Client: Which surface of the target does this binder cover?

Consultant: It covers a helix, the strand that follows it and an adjoining loop on 2-amino-4-hydroxy-6-hydroxymethyldihydropteridine pyrophosphokinase, a folate pathway enzyme from Bacteroidales. Every structure and binding change we discuss is a computational prediction, not an observation.

Client: The target sequence is: MKEVVLSVASNVENRREKMVAAMDWLTGVLAPLRSSMLYTTTALHGDSTYLNAVAQGYTDVPLEQLNALLKQHEIAEGRTEEMRARKQVPIDIDIVIYDGEILRPNDYNQAFFQKGWKEIGS

The starting binder, a nanobody numbered sequentially along its chain, is: QVQLVESGGGLVQAGGSLRLSCAASGRTSSIYSMGWFRQAQGKEREFVATIRWSDGRTYYTNSVKGRFTISRDDATNTVYLQMNSLKPEDTAIYYCAATARVYDDDDENFYIRDYWGQGTQVTVSS

Predicted structure:
């Protein structure tokens, strides 16, 4: 199985409900799974408030198939072109690390990821 | 908190069978899944099998498919690993593991944590 580290985020009004549902759903996608708590971040030049979490788990699913599964789930949870245009994120679940390889180095280096990642590593 | 206790390890000849048990106690209502991992001497810990608590769906690593069966007893919060047609390469310490939700009191914040047993030795002689 491949080790995977995910970044999970939501900034919509019901972001807590979106985050809870996403974390529950992920327990059926990766096994075993562990995560950080939910935590709040704010964009430097915006007024958007995000809830974030980092999740770490294992999969037999190849990278491309896992990414497609996550994108399908994001769409099922409300991702649309209209929401993207308004910078509304019902749920984002991004693969940051796959099998020890950092796939999103810009995200990896950000505070919104590092806070949760350090909590998992403690 | 969830506590996991394994049992059923031992020495067996190749081709033989063993049944491992893992009993969960504590806040067991928060368990999403339970399963087994193993670690052979000098190797990294590897996934063996897991069972999802909500619907009983099972997953296996390829090297044990058709030989090992994971099952559960909801009444006793116990998971079993029936290991058949054992091979010397199955020799390892077998660990029970659980994925569970942990609440931060009544603030409704939570995180997901893995819990691990102490391990039980399985030795398969040729």
């Amino acid at each position: 199985m491949k080790e995977v580290v995910l970044s999970v985020a939501s900034n919509v009004e019901n972001r807590r409900e979106k985050m809870v549902a996403a974390m529950d759903w992920l327990t059926g996608v990766l096994a075993p799974l562990r995560s950080s708590m939910l935590y709040t971040t704010t964009a430097l030049h915006g007024d958007s408030t995000y809830l974030n979490a980092v999740a770490q788990g294992y999969t037999d699913v190849p990278l491309e198939q896992l990414n497609a599964l996550l994108k399908q789930h994001e769409i099922a949870e409300g991702r649309t072109e209209e929401m993207r245009a308004r910078k509304q994120v019902p749920i984002d679940i991004d693969i940051v690390i796959y099998d020890g390889e950092i796939l999103r180095p810009n995200d990896y280096n950000q505070a919104f990821f590092q806070k949760g990642w350090k909590e998992i590593g403690s | 908190q969830v506590q996991l206790v394994e049992s059923g390890g031992g020495l067996v000849q190749a081709g033989g069978s063993l049944r491992l048990s893992c009993a969960a106690s504590g806040r067991t209502s928060s368990i999403y899944s339970m399963g087994w991992f193993r670690q052979a001497q000098g190797k990294e810990r590897e996934f063996v099998a897991t069972i999802r608590w909500s619907d009983g769906r099972t997953y296996y690593t390829n090297s044990v498919k058709g030989r090992f069966t994971i099952s559960r007893d909801d009444a006793t919060n116990t998971v079993y690993l029936q290991m058949n047609s054992l091979k010397p390469e199955d020799t390892a310490i077998y660990y029970c593991a659980a994925t569970a939700r942990v609440y931060d009191d009544d603030d409704e914040n939570f995180y997901i944590r893995d819990y691990w047993g102490q391990g039980t030795q399985v030795t398969v002689s040729s």

The opening round makes R101F/D114P in the binder's CDR3. R101 forms a salt bridge with target D24, and D114 rests against target R34. What happens?

Consultant: The design ranks better and becomes the parent, the design on which further substitutions are made. F101 lies against target M23 and T27, while P114 touches target P32 as well as R34. Binder T99 loses its contacts with target L33, including a hydrogen bond. Nonpolar contact may be worth more here than an exposed salt bridge, but neither substitution can be credited alone.

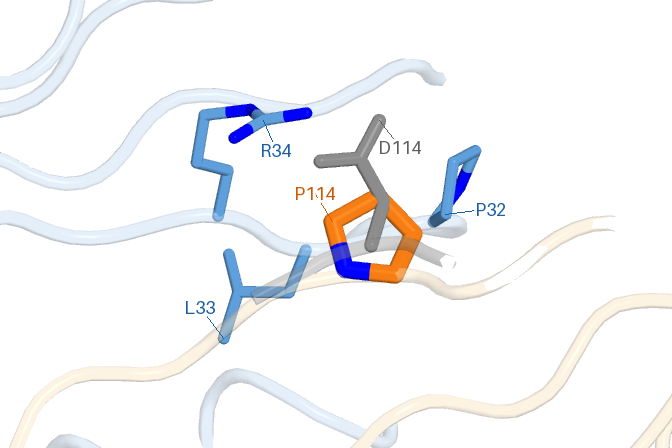
D114P beside target P32, L33 and R34, with the old side chain gray, the new one orange and target residues blue. These views use one predicted model apiece and draw its polar contacts as dashes; the description keeps to bonds found in a majority of the models.

Client: Next is N109Q/R113D, also in CDR3. N109 sits against target M37 and L38 and hydrogen-bonds to the L38 backbone. R113 only grazes target L33 and R34.

Consultant: It ranks far worse, and no reliable bound arrangement emerges. The longer glutamine may misplace the amide that reaches the target backbone, though the charge reversal at 113 could also be responsible.

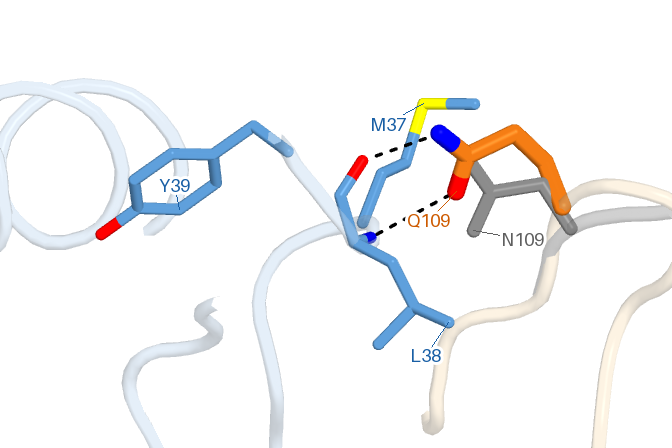
N109Q near target M37, L38 and Y39.

Client: What about N109D/I112L? Binder N109 holds the target loop as before. I112, in CDR3, contacts target M23, L33, R34 and S35, and its backbone hydrogen-bonds with S35.

Consultant: The predicted effect is strongly negative, with no trustworthy pose to inspect. Aspartate lacks asparagine's side-chain hydrogen-bond donor. Leucine branches farther from the backbone than isoleucine and may suit this strand-like pairing less well. Either could explain the loss.

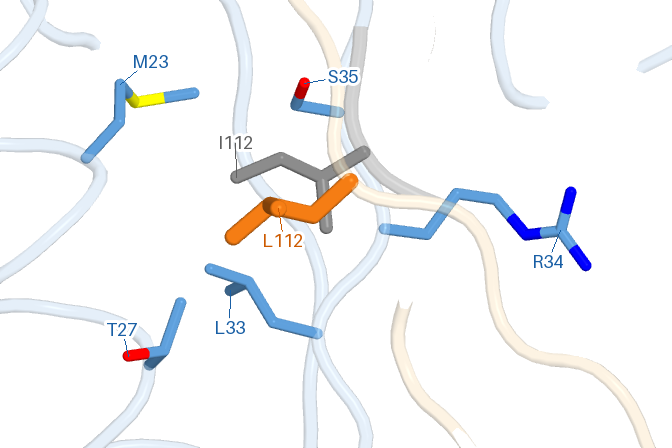
I112L, laid onto the parent's pose, with target M23, T27, L33, R34 and S35.

Client: And D107G/I112K? D107, in CDR3, has no lasting contact with the target, while I112 lies between the target's helix and strand.

Consultant: This pair is predicted to be severely damaging, and the model cannot place the binder with confidence. Lysine would bring a charge against the greasy target M23 and L33, which is a plausible cause. Glycine might also loosen the binder's loop.

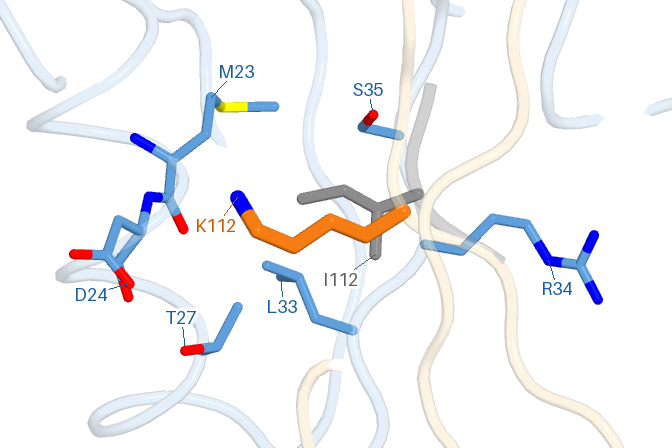
I112K, superimposed on the parent's pose, among target M23, D24, T27, L33, R34 and S35.

Client: Then comes D107E/N109D, changing the binder's noncontacting D107 and the N109 that bonds to the backbone of target L38.

Consultant: Predicted affinity falls sharply, and the binding mode is uncertain. Lengthening a side chain that makes no steady contact seems the milder change, so I suspect the loss of the amide at 109, although this round does not separate them.

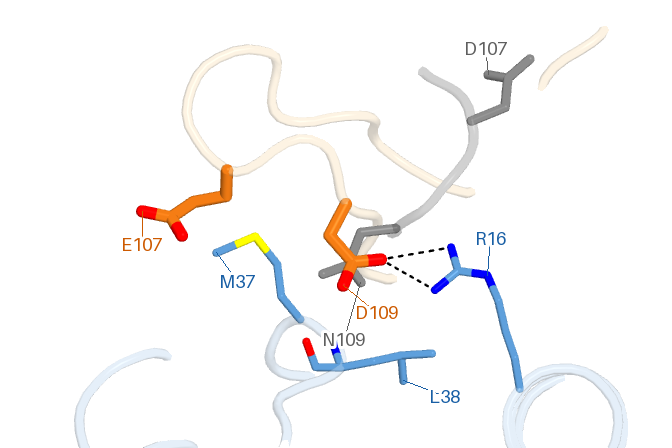
N109D and D107E with target R16, M37 and L38.

Client: How does D107E/F110I fare? Binder D107 is still clear of the target, whereas the ring of F110, in CDR3, nestles against target V20, M23 and L38.

Consultant: It ranks far below the parent, again without a dependable pose. Isoleucine is hydrophobic too, but it may be too short to span the patch that the ring covers.

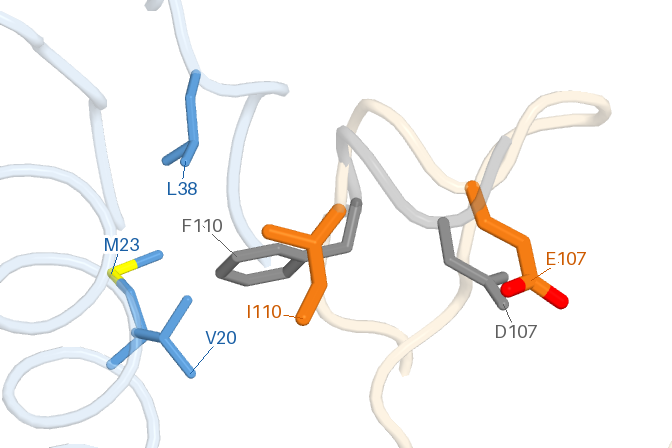
F110I and D107E, shown with target V20, M23 and L38.

Client: Suppose F110I is made alone, replacing that ring on target V20, M23 and L38.

Consultant: The predicted effect is again strongly negative, and no convincing complex forms. F110I is therefore enough to cause the loss without D107E. This patch seems to need size and shape as well as hydrophobicity, and the parent keeps its phenylalanine.

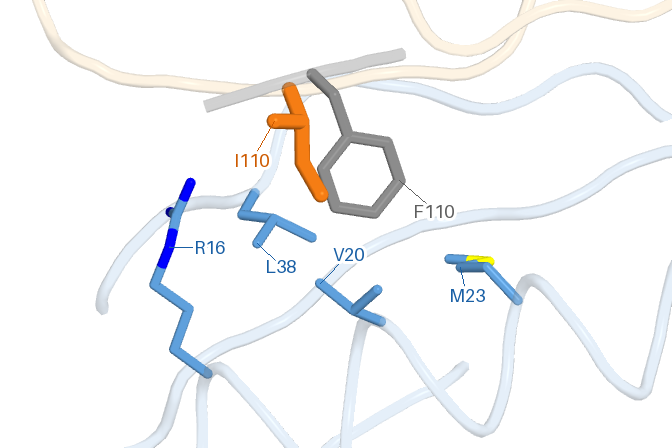
F110I beside target R16, V20, M23 and L38.

Client: Now take Y32H/S54T. Y32, in CDR1, leans on target D24 and T27 and hydrogen-bonds to D24. S54, in CDR2, makes no consistent contact.

Consultant: The modelled interface improves, and this becomes the parent. H32 keeps a hydrogen bond to target D24, and T54 now touches and bonds to it too. Elsewhere, binder S33 bonds to the backbone of target T27, binder R52 meets target W25, and binder Y59 meets target G28, while binder F101 leaves T27. The smaller histidine may let these loops settle onto the helix, but the gain belongs to the pair.

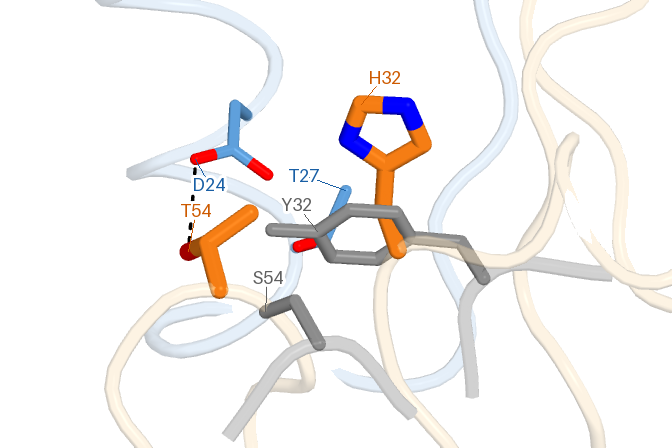
Y32H and S54T with target D24 and T27.

Client: What does I112R do? The binder's isoleucine still contacts target M23, L33, R34 and S35, with its backbone paired to S35.

Consultant: Predicted affinity falls steeply, and the model finds no pose it can support. Here the substitution at 112 is alone, so it accounts for the result. A long, charged side chain probably fits this nonpolar site badly. Since the leucine variant also ranks poorly, albeit with a second substitution, shape may matter as well as charge.

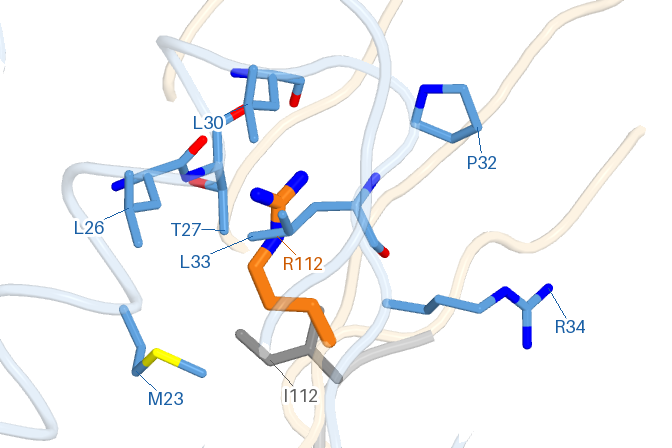
I112R, overlaid on the parent's pose, with target M23, L26, T27, L30, P32, L33 and R34.

Client: How about S33G in CDR1? The serine touches target T27 and hydrogen-bonds to its backbone.

Consultant: It is predicted to be tolerated, ranking about level with the parent, which is retained. Glycine makes no steady contact, and binder H32 no longer packs against target D24. The serine's bond apparently adds little in this arrangement.

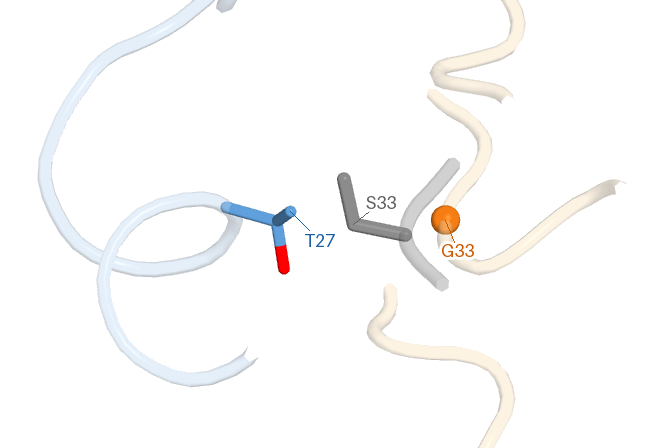
S33G next to target T27.

Client: Consider E108S/F110I in CDR3. E108 hydrogen-bonds through its backbone to target R16, and F110 covers target V20, M23 and L38.

Consultant: The modelled interface deteriorates. S108 preserves the backbone bond to R16, while I110 reaches V20 and L38 but not M23. That supports the idea that isoleucine underfills the patch. The loss is milder than in the earlier F110I rounds, but the parent has changed too, so we cannot say that serine softens it.

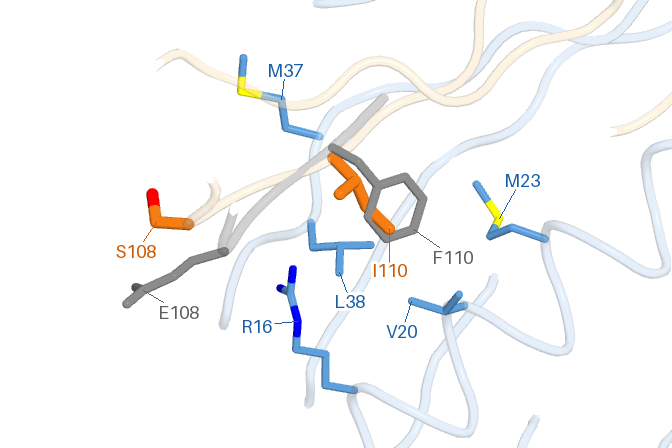
F110I and E108S with target R16, V20, M23, M37 and L38.

Client: And D104L? This CDR3 aspartate only brushes target M37.

Consultant: Predicted affinity is essentially unchanged, so the parent stays. Leucine does settle against M37, but a nonpolar contact at what is probably the rim of the interface seems to offer little.

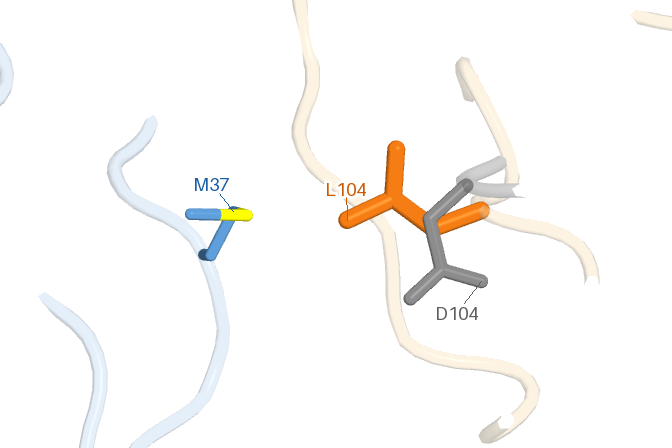
D104L beside target M37.

Client: What follows from R52L/N109D? R52, in CDR2, lies on target W25 and hydrogen-bonds to its backbone. Binder N109 contacts target M37 and L38 and bonds to the L38 backbone.

Consultant: The design ranks far worse. L52 touches target G28 instead of W25, and binder I112 gains contact with target T27. D109 stays on M37 and forms a salt bridge with target R16, but lets go of L38. The new charge pairing apparently cannot make up for the lost backbone bonds. Every variant that replaces N109 ranks far worse, though always with a second substitution.

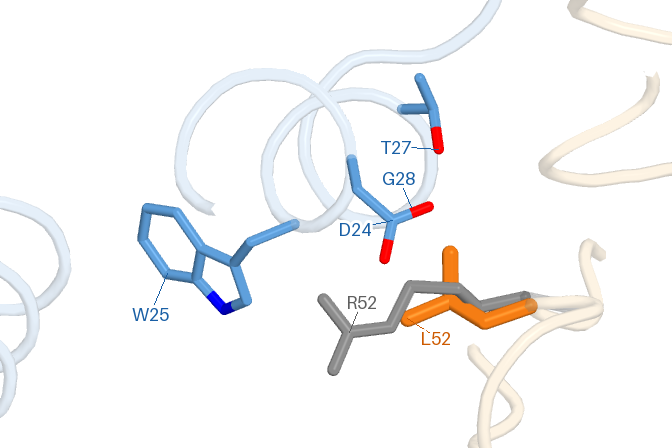
R52L with target D24, W25, T27 and G28.

Client: What about T99Y in CDR3? In the present parent, the threonine touches target T27 and L33.

Consultant: It is predicted to be advantageous and is carried forward. Y99 spreads over target P32, L33 and R34. Binder H32 moves from target D24 to P32 and L33, bonding to the L33 backbone, and binder S33 gives up its bond to target T27. The larger ring probably covers the strand better, though the rearrangement of CDR1 may contribute.

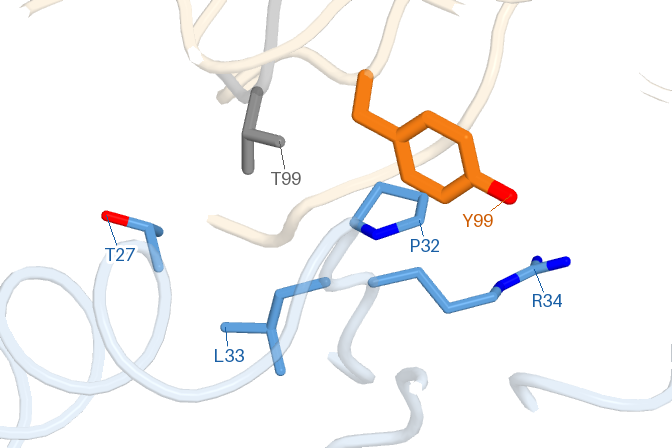
T99Y with target T27, P32, L33 and R34.

Client: And S33G on this parent, where the binder's serine just skims target P32?

Consultant: The predicted effect is strongly negative, so the serine stays. Glycine has no steady contact with the target, and so small a loss does not explain the result. Perhaps serine helps hold the neighbouring binder H32 in its new position. A substitution that is neutral in one parent can evidently be costly in another.

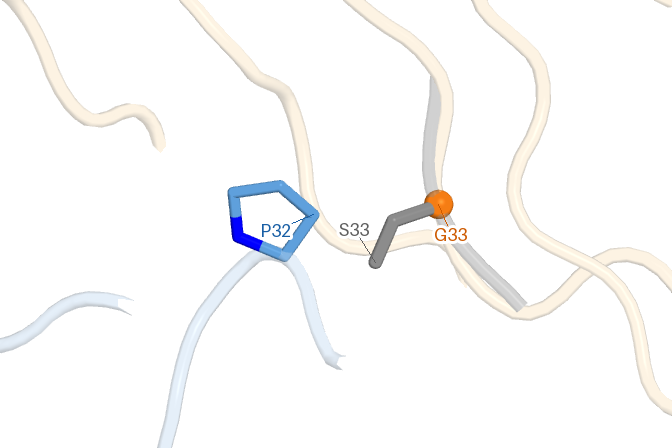
S33G near target P32.

Client: Which design comes out best overall?

Consultant: The one carrying Y32H/S54T/T99Y/R101F/D114P. It ranks far better than the start, and its interface is predicted with confidence. Its sequence is: QVQLVESGGGLVQAGGSLRLSCAASGRTSSIHSMGWFRQAQGKEREFVATIRWTDGRTYYTNSVKGRFTISRDDATNTVYLQMNSLKPEDTAIYYCAAYAFVYDDDDENFYIRPYWGQGTQVTVSS

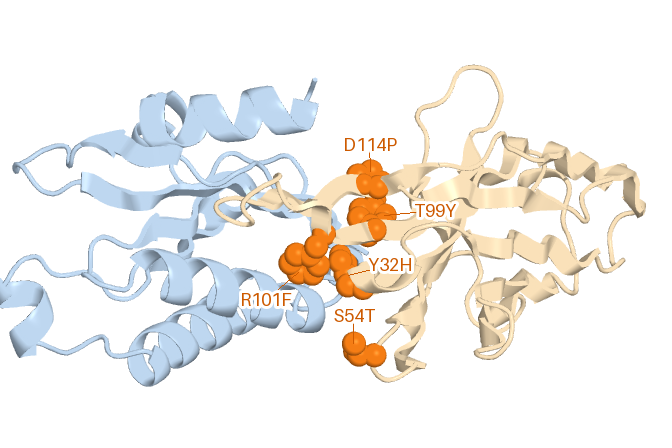
The whole final complex, with the target pale blue, the binder pale orange and the side chains that differ from the start as orange spheres.

Client: So what does this target want from a binder?

Consultant: The predictions favor a CDR3 that follows the target's strand and loop while covering the nonpolar face of its helix. Binder 110 calls for a large ring against target V20, M23 and L38. Binder 112 suits isoleucine, with its backbone paired to target S35, and binder 109 appears to need asparagine's short amide for the backbone of target L38. Binder Y111 on target S36 and M37, and binder E108 on target R16, complete that stretch.

Along target P32, L33 and R34, the predictions favor tyrosine at binder 99, accompanied by binder H32 and S33. Binder F101 on target T27 and binder P114 on target R34 are favored as a pair, as are binder H32 and T54.

They argue against a smaller aliphatic side chain at binder 110, a positive charge at 112, glycine at 33 once Y99 is present and, less certainly, any replacement of N109. Extra hydrophobic contact at binder 104 brings no predicted benefit, and a new salt bridge is no assurance of a better design.